A lone arginine, on a loop between two strands, marked the binding site on this target, a dynein light chain from green algae (Chlorophyta). The binder was an 80-residue minibinder. Nothing was measured at the bench: all structures and binding outcomes here were computed.

Target sequence: MAAAVEAASPPAAAQQQQQHGQPPDMEAFLRQAKYPLIKYTDMTAEMREEAMDVCITAVEKYPQDVEKCTQMIKDQMDKKFGAPWHVVVGRAFAYEITYELRSILYLFVGGTTGVLLWKM

Starting binder: GPIPLYAKLSVRQNGRPSTLRIILDDDDEDRFVNLTISSSADEDGDQSFRVKANRPAHVEILDADGEIIAEADGKDAVLN

Predicted complex (target, then binder):
């Protein structure tokens, strides 16, 4: 079964900076909008957390260059967990692939960017 | 608005590591891209790929220098 939507993202925690004049909960709202929404994974919790961080970082670094975002995710996964990794980035899409057990992650970052990654 | 779908996969061709690159435009807001990627390998580990999608896609195999060594277009692309 896919992991829970609010998988254990590190809190940007609560940088509850005192800011005069801003609506309450603005920071919480922005954090929720930025956290990934996991659609499916069979990764261990530790691997899932590292992979989510890779995806978030890449999408934040290249928000308008899907090719560079995709390449960064693949390069980082190959480096952290050993090649070969495969990556698809787009908006919402359906997929059919063969994958190594405990290696698939499909998630959304920023509400609009879908990322599928797996090992084979 | 539409965002391109972009994929990069590690593949083995002629005994060498190569990249499978998939690009398609996801410009239909009423339905999602449906992407099927399948592969088979011979006894030497060289792979053939089939990429199917409900949109036309451009599919390439790139060598380590980034040169295109195979390519195909369409909703059902097969590369060797």
């Amino acid at each position: 079964m896919a992991a829970a939507v609010e998988a254990a993202s590190p809190p940007a925690a609560a940088q509850q900076q005192q800011q005069h004049g801003q609506p309450p909960d603005m920071e919480a709202f922005l954090r929720q909008a930025k956290y990934p929404l996991i659609k499916y994974t069979d990764m261990t919790a530790e691997m899932r957390e590292e992979a989510m961080d890779v995806c978030i970082t890449a999408v934040e670094k290249y928000p308008q260059d899907v090719e560079k975002c995709t390449q960064m995710i693949k390069d980082q996964m190959d480096k952290k967990f050993g090649a070969p990794w495969h990556v698809v980035v787009g908006r919402a899409f359906a997929y059919e692939i063969t994958y190594e057990l405990r290696s698939i992650l499909y998630l959304f970052v920023g509400g609009t960017t879908g990322v599928l990654l797996w090992k084979m | 608005g539409p965002i391109p779908l972009y994929a990069k996969l590690s593949v083995r061709q002629n005994g060498r590591p190569s990249t499978l690159r998939i690009i398609l435009d996801d410009d239909d807001e009423d339905r999602f891209v449906n992407l099927t990627i399948s592969s088979s390998a011979d006894e030497d580990g060289d792979q053939s790929f089939r990429v199917k999608a409900n949109r036309p896609a451009h599919v390439e195999i790139l060598d380590a220098d980034g040169e295109i060594i195979a390519e195909a277009d369409g909703k059902d692309a097969v590369l060797n």

The binder's first strand paired with the backbone of target Val87 and Val89, while its third strand and the preceding loop paired with target Ala94 and Glu96. A target helix carrying Glu67, Thr70, Gln71 and Lys74 flanked that first strand. The arginine was Arg91. Each variant added one substitution to the best design so far.

Following D26H, the binder was predicted to hold the target less tightly than the starting design. Asp26, on the binder's second strand, had formed a salt bridge with target Arg91. The histidine variant could not be placed reliably, but losing the negative charge was a plausible cause.

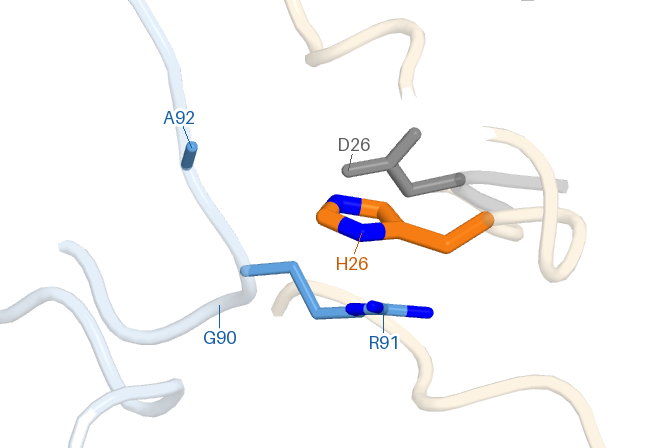
D26H near target Gly90, Arg91 and Ala92, with the old side chain gray, the new one orange and target residues blue. Only one of the repeated predictions is pictured each time, with dashes for its possible hydrogen bonds; the description keeps to bonds found in a majority of the models.

With I3D in place, modelled binding was worse than for the starting design. Ile3, on the binder's first strand, had only grazed target Val66 and Arg91. The variant's pose was uncertain, and such light contacts did not explain the loss.

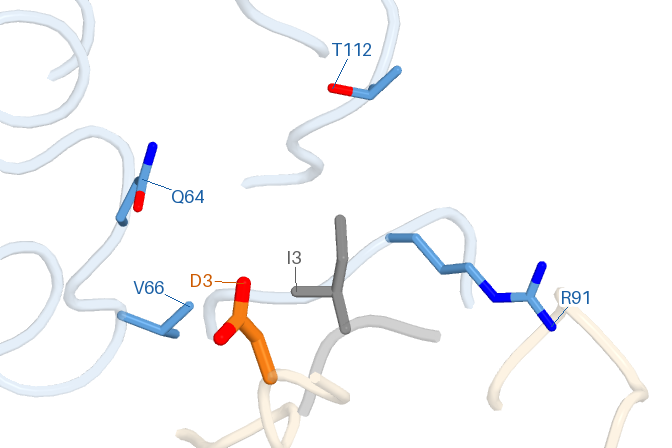
I3D laid onto the earlier pose, with target Gln64, Val66, Arg91 and Thr112.

The V33M variant probably bound worse than the starting design, by the prediction. Binder Val33 had rested against target Phe93 and paired with the backbone of Ala94. No dependable pose emerged with methionine; perhaps a short, branched side chain suited this loop better.

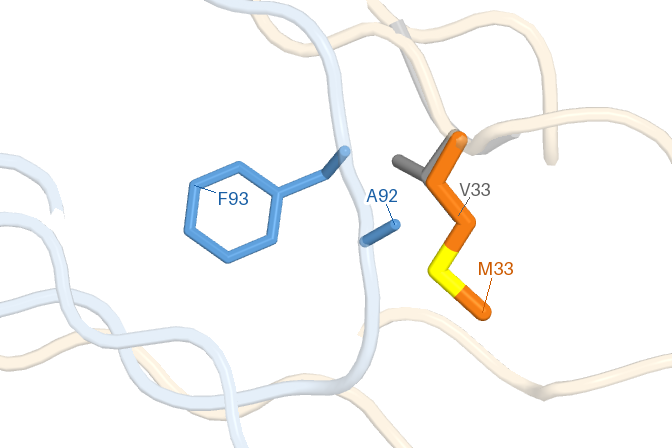
V33M laid onto the earlier pose, beside target Ala92 and Phe93.

Against the target, the L9E variant was computed to perform far worse than the starting design. Leu9, on the binder's first strand, had packed against target His86 and Trp118. Glutamate's placement was unresolved, but burying a charge against those rings would likely be costly.

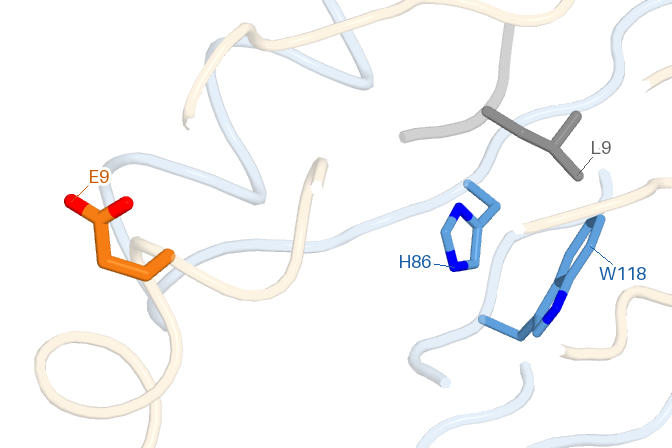
L9E laid onto the earlier pose, beside target His86 and Trp118.

F32E versus the starting design gave a large predicted advantage to the variant. In the binder's loop, Phe32 had leaned on target Ala92, whereas glutamate lay against Phe93 and hydrogen-bonded to the backbone of Ala94. This strand edge apparently rewarded a polar partner, which a phenyl ring could not supply. F32E was carried forward.

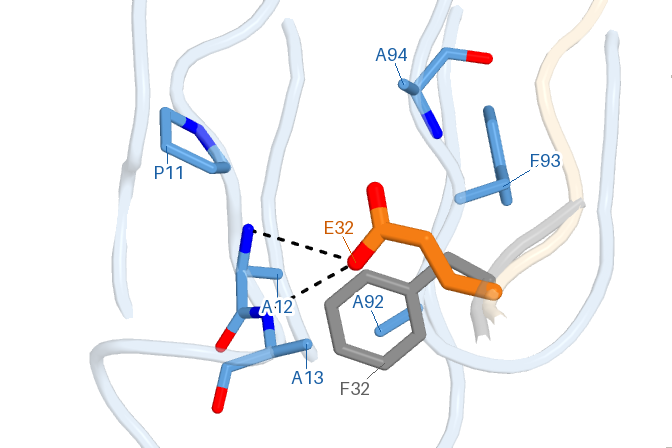
F32E with the old binder laid onto the new pose, near target Ala92, Phe93 and Ala94.

The complex with the I37S variant was predicted to be far weaker than with the best design so far. Ile37, on the binder's third strand, had paired with the backbone of target Glu96 and packed against Trp118. Serine left the binding mode in doubt, and was presumably too small and polar to cover that ring.

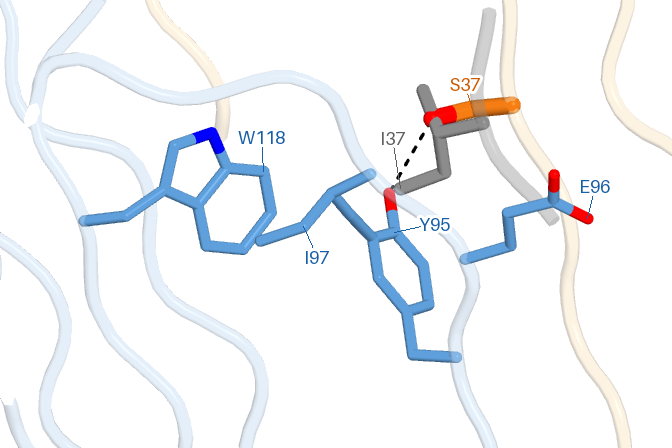
I37S with target Tyr95, Glu96, Ile97 and Trp118.

Following G1Q, the binder was expected to bind about as tightly as the best design so far. Neither residue made lasting contact with the target from the binder's N-terminus, and glycine stayed.

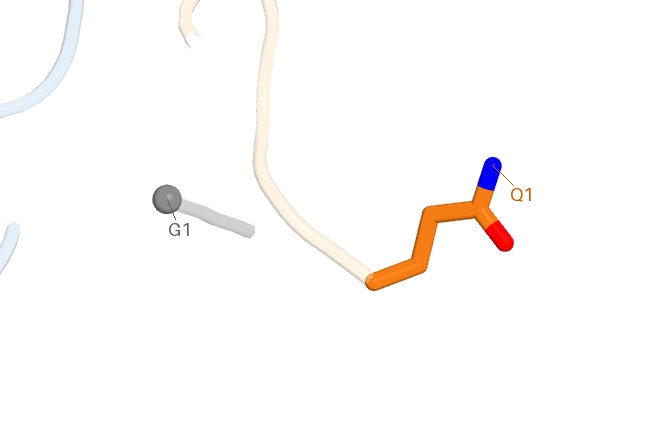
G1Q with the old binder laid onto the new pose and no target residue close enough to draw.

With E29W in place, predicted engagement was far worse than for the best design so far. Binder loop residue Glu29 had only brushed target Arg91. Tryptophan packed against that arginine, but the salt bridge from binder Asp26 disappeared, suggesting that the bulky ring disrupted something more valuable than it added.

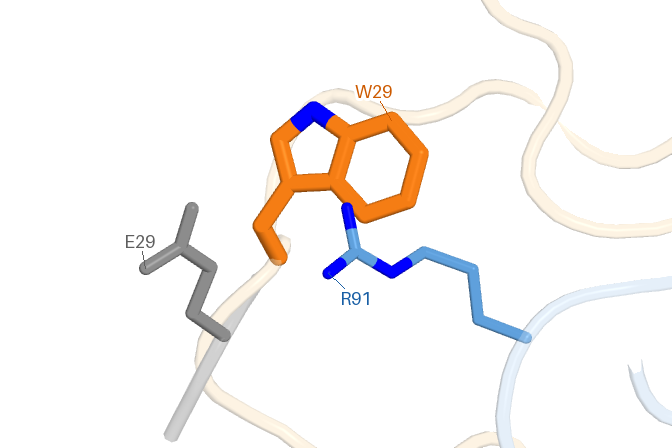
E29W beside target Arg91.

The N34D variant probably bound about as well as the best design so far, according to the model. Both of these similarly sized side chains lay against target Ala94 from the binder's third strand, and the charge seemed to matter little. Asn34 was retained.

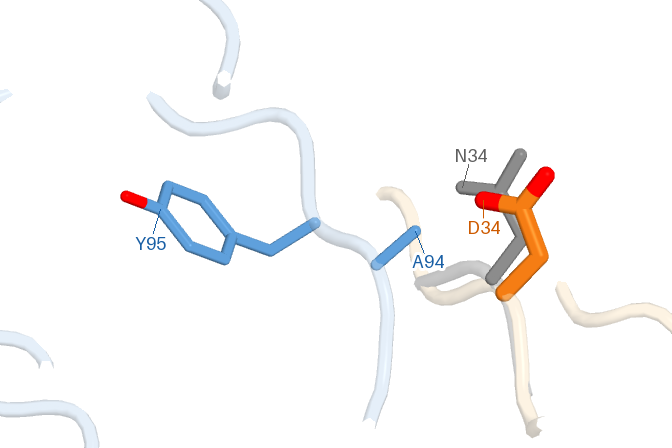
N34D with target Ala94 and Tyr95.

Against the target, the T36S variant performed better in the prediction than the best design so far. Thr36, on the binder's third strand, had packed against target Glu96, which serine hardly reached. Elsewhere, binder Ile3 settled onto target Arg91. A shift in seating may have helped, since the local contacts did not explain the gain. T36S was kept alongside F32E.

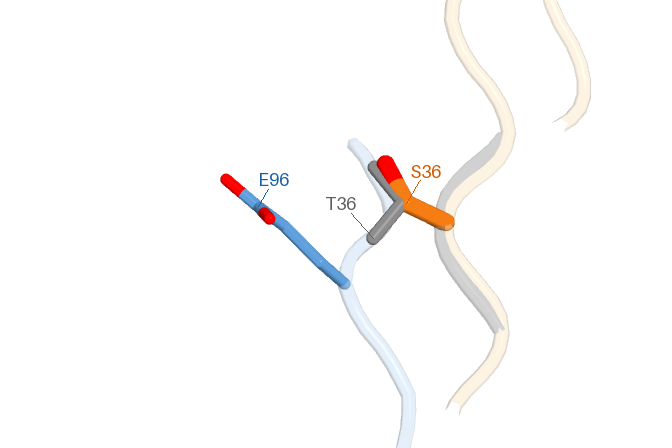
T36S beside target Glu96.

L5S versus the best design so far came out heavily against the variant in computed binding. From the binder's first strand, Leu5 had nestled against target Val88 and Phe93. The serine variant had no trustworthy pose, and likely left that hydrophobic patch uncovered.

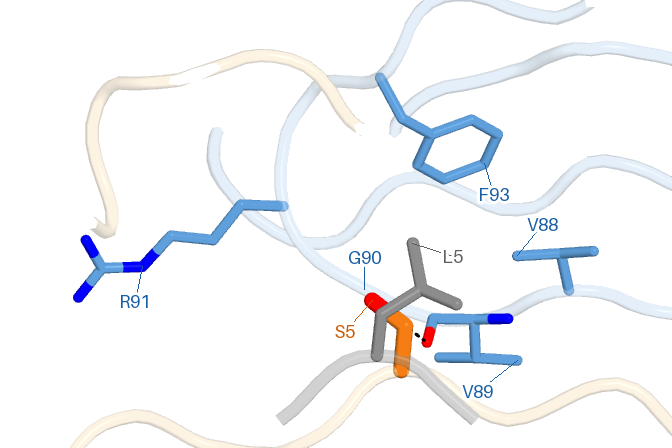
L5S with target Val88, Gly90 and Phe93 among its neighbors.

The D26E complex was modelled as far weaker than that of the best design so far. Binder Asp26 had held target Arg91 through a salt bridge and a backbone hydrogen bond; glutamate kept only the bridge. New contacts from binder Tyr6 to target Glu67 and Thr70 did not compensate. Side-chain length therefore seemed to matter even with the charge preserved.

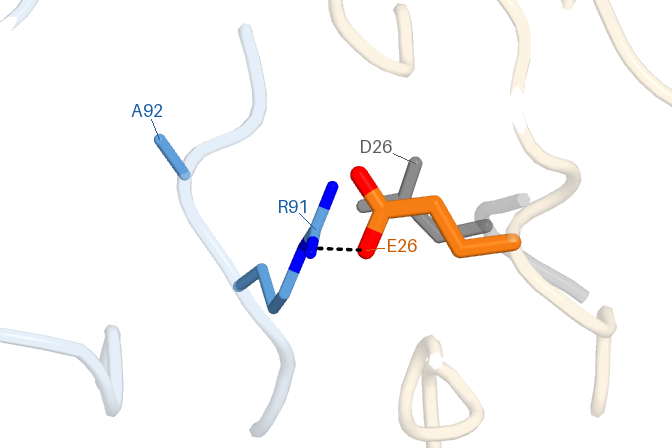
D26E with the old binder laid onto the new pose, near target Arg91 and Ala92.

Following I3L, predicted binding was about as tight as for the best design so far. Binder residue 3 moved from target Arg91 to Gln64, while binder Pro4 met target Val66 and binder Tyr6 hydrogen-bonded to target Glu67. It looked like an even trade, and Ile3 stayed.

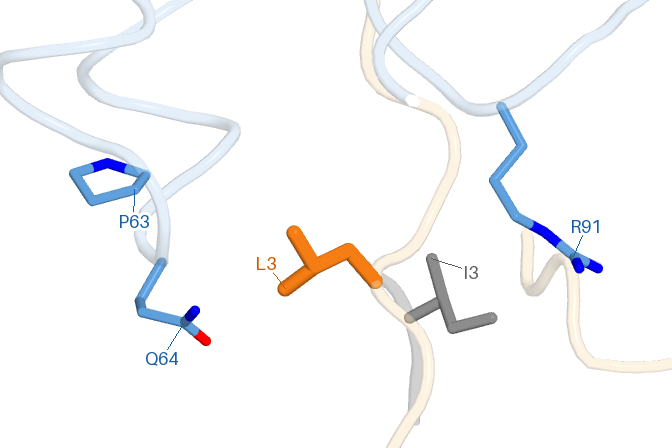
I3L with target Pro63, Gln64 and Arg91.

With D26L in place, the target was expected to be engaged far less well than by the best design so far. Leucine lost aspartate's salt bridge and hydrogen bond to target Arg91 and found no stable partner. Binder Glu32 also lost the packing it had by then on target Ala92, though binder Leu5 reached target Gly90. Together with histidine and glutamate, this pointed to a need for a short acid.

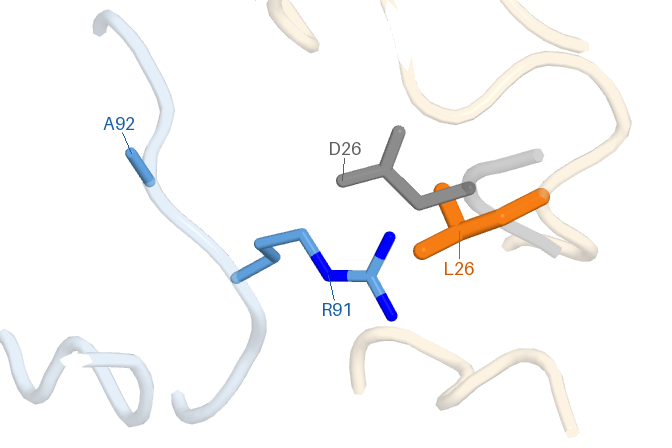
D26L beside target Arg91 and Ala92.

The K8R variant probably matched the best design so far in modelled binding. Lys8, on the binder's first strand, had packed against target Thr70 and Gln71 and hydrogen-bonded to the latter. Arginine lay along Gln71 and Lys74 without that bond, keeping the backbone pairing with target Val87. The substitution was not adopted.

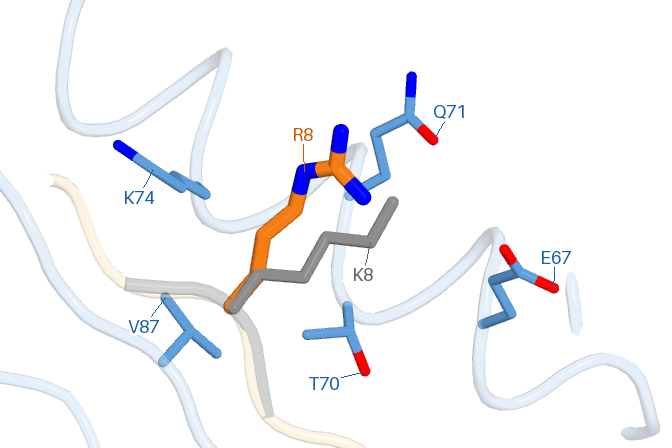
K8R with target Glu67, Thr70, Gln71, Lys74 and Val87.

Against the target, the E29D variant was predicted to perform on par with the best design so far. Aspartate turned binder Glu29's glancing contact with target Arg91 into a salt bridge. That may have added little because binder Asp26 already paired with the arginine. Glu29 remained.

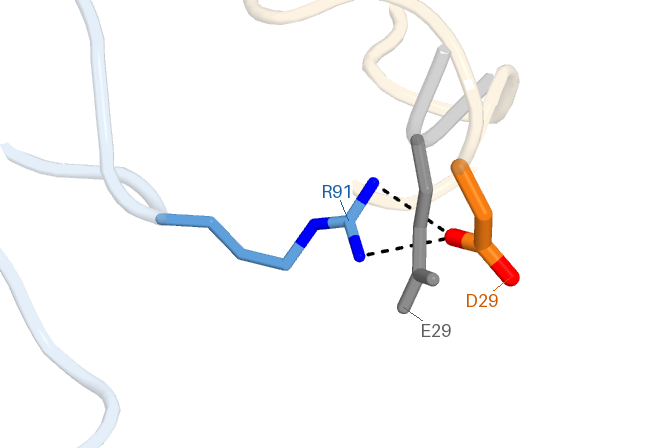
E29D beside target Arg91.

K8F versus the best design so far gave the computed advantage to the variant. Phenylalanine gave up lysine's hydrogen bond to target Gln71 but packed across Glu67, Thr70 and Gln71, with the backbone still paired to Val87. Binder Pro4, Leu5 and Tyr6 also gained packing on target Val66, Gly90 and Thr70, respectively. A flat ring against the helix may have seated the whole strand more snugly. K8F was carried forward.

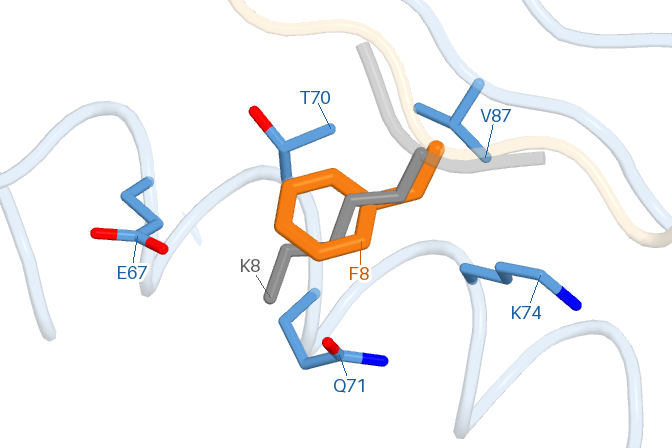
K8F with target Glu67, Thr70, Gln71, Lys74 and Val87.

The F8W complex was predicted to be less tight than that of the best design so far. Tryptophan kept phenylalanine's contacts with target Thr70, Gln71 and Val87 but exchanged Glu67 for Lys74, and binder Leu5 came off target Gly90. The larger ring seemed to fit less well, so Phe8 stayed.

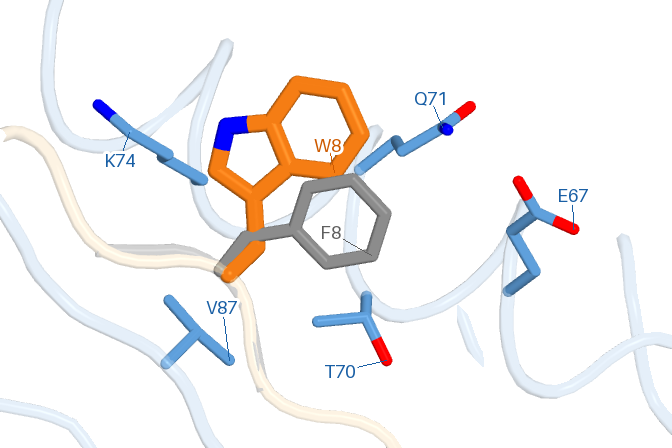
F8W with target Glu67, Thr70, Gln71, Lys74 and Val87.

The best design overall combined K8F, F32E and T36S. It was predicted to bind far better than the start, with a confidently modelled interface.

Final binder: GPIPLYAFLSVRQNGRPSTLRIILDDDDEDREVNLSISSSADEDGDQSFRVKANRPAHVEILDADGEIIAEADGKDAVLN

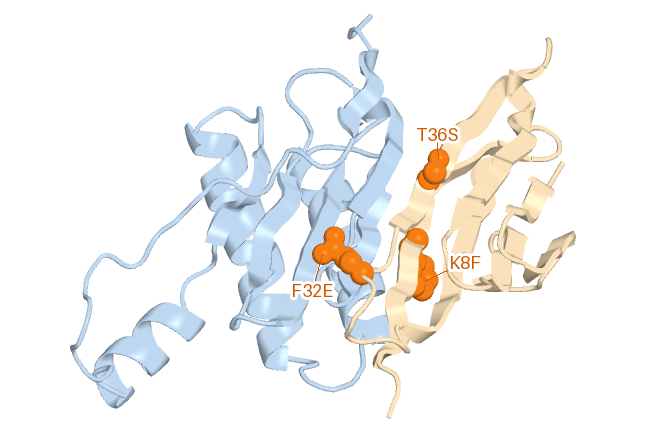
The final complex, with the target pale blue, the binder pale orange and side chains that differ from the start as orange spheres.

The predictions favored a binder that paired its backbone with both target strands and kept hydrophobic side chains on the surfaces beside them: Leu5 on target Val88 and Phe93, Leu9 on target His86 and Trp118, and Ile37 on target Trp118. They also favored binder Asp26 against target Arg91, a compact Val33 against target Phe93, and Glu32 to hydrogen-bond with the backbone of target Ala94. Phenylalanine was the best residue tried at binder position 8, facing the helix, and serine beat threonine at 36 for less clear reasons.

The predictions disfavored serine at binder positions 5 and 37, an acid at 3 or 9, methionine at 33, tryptophan at 29 or in place of Phe8, and every replacement tried for Asp26, even glutamate.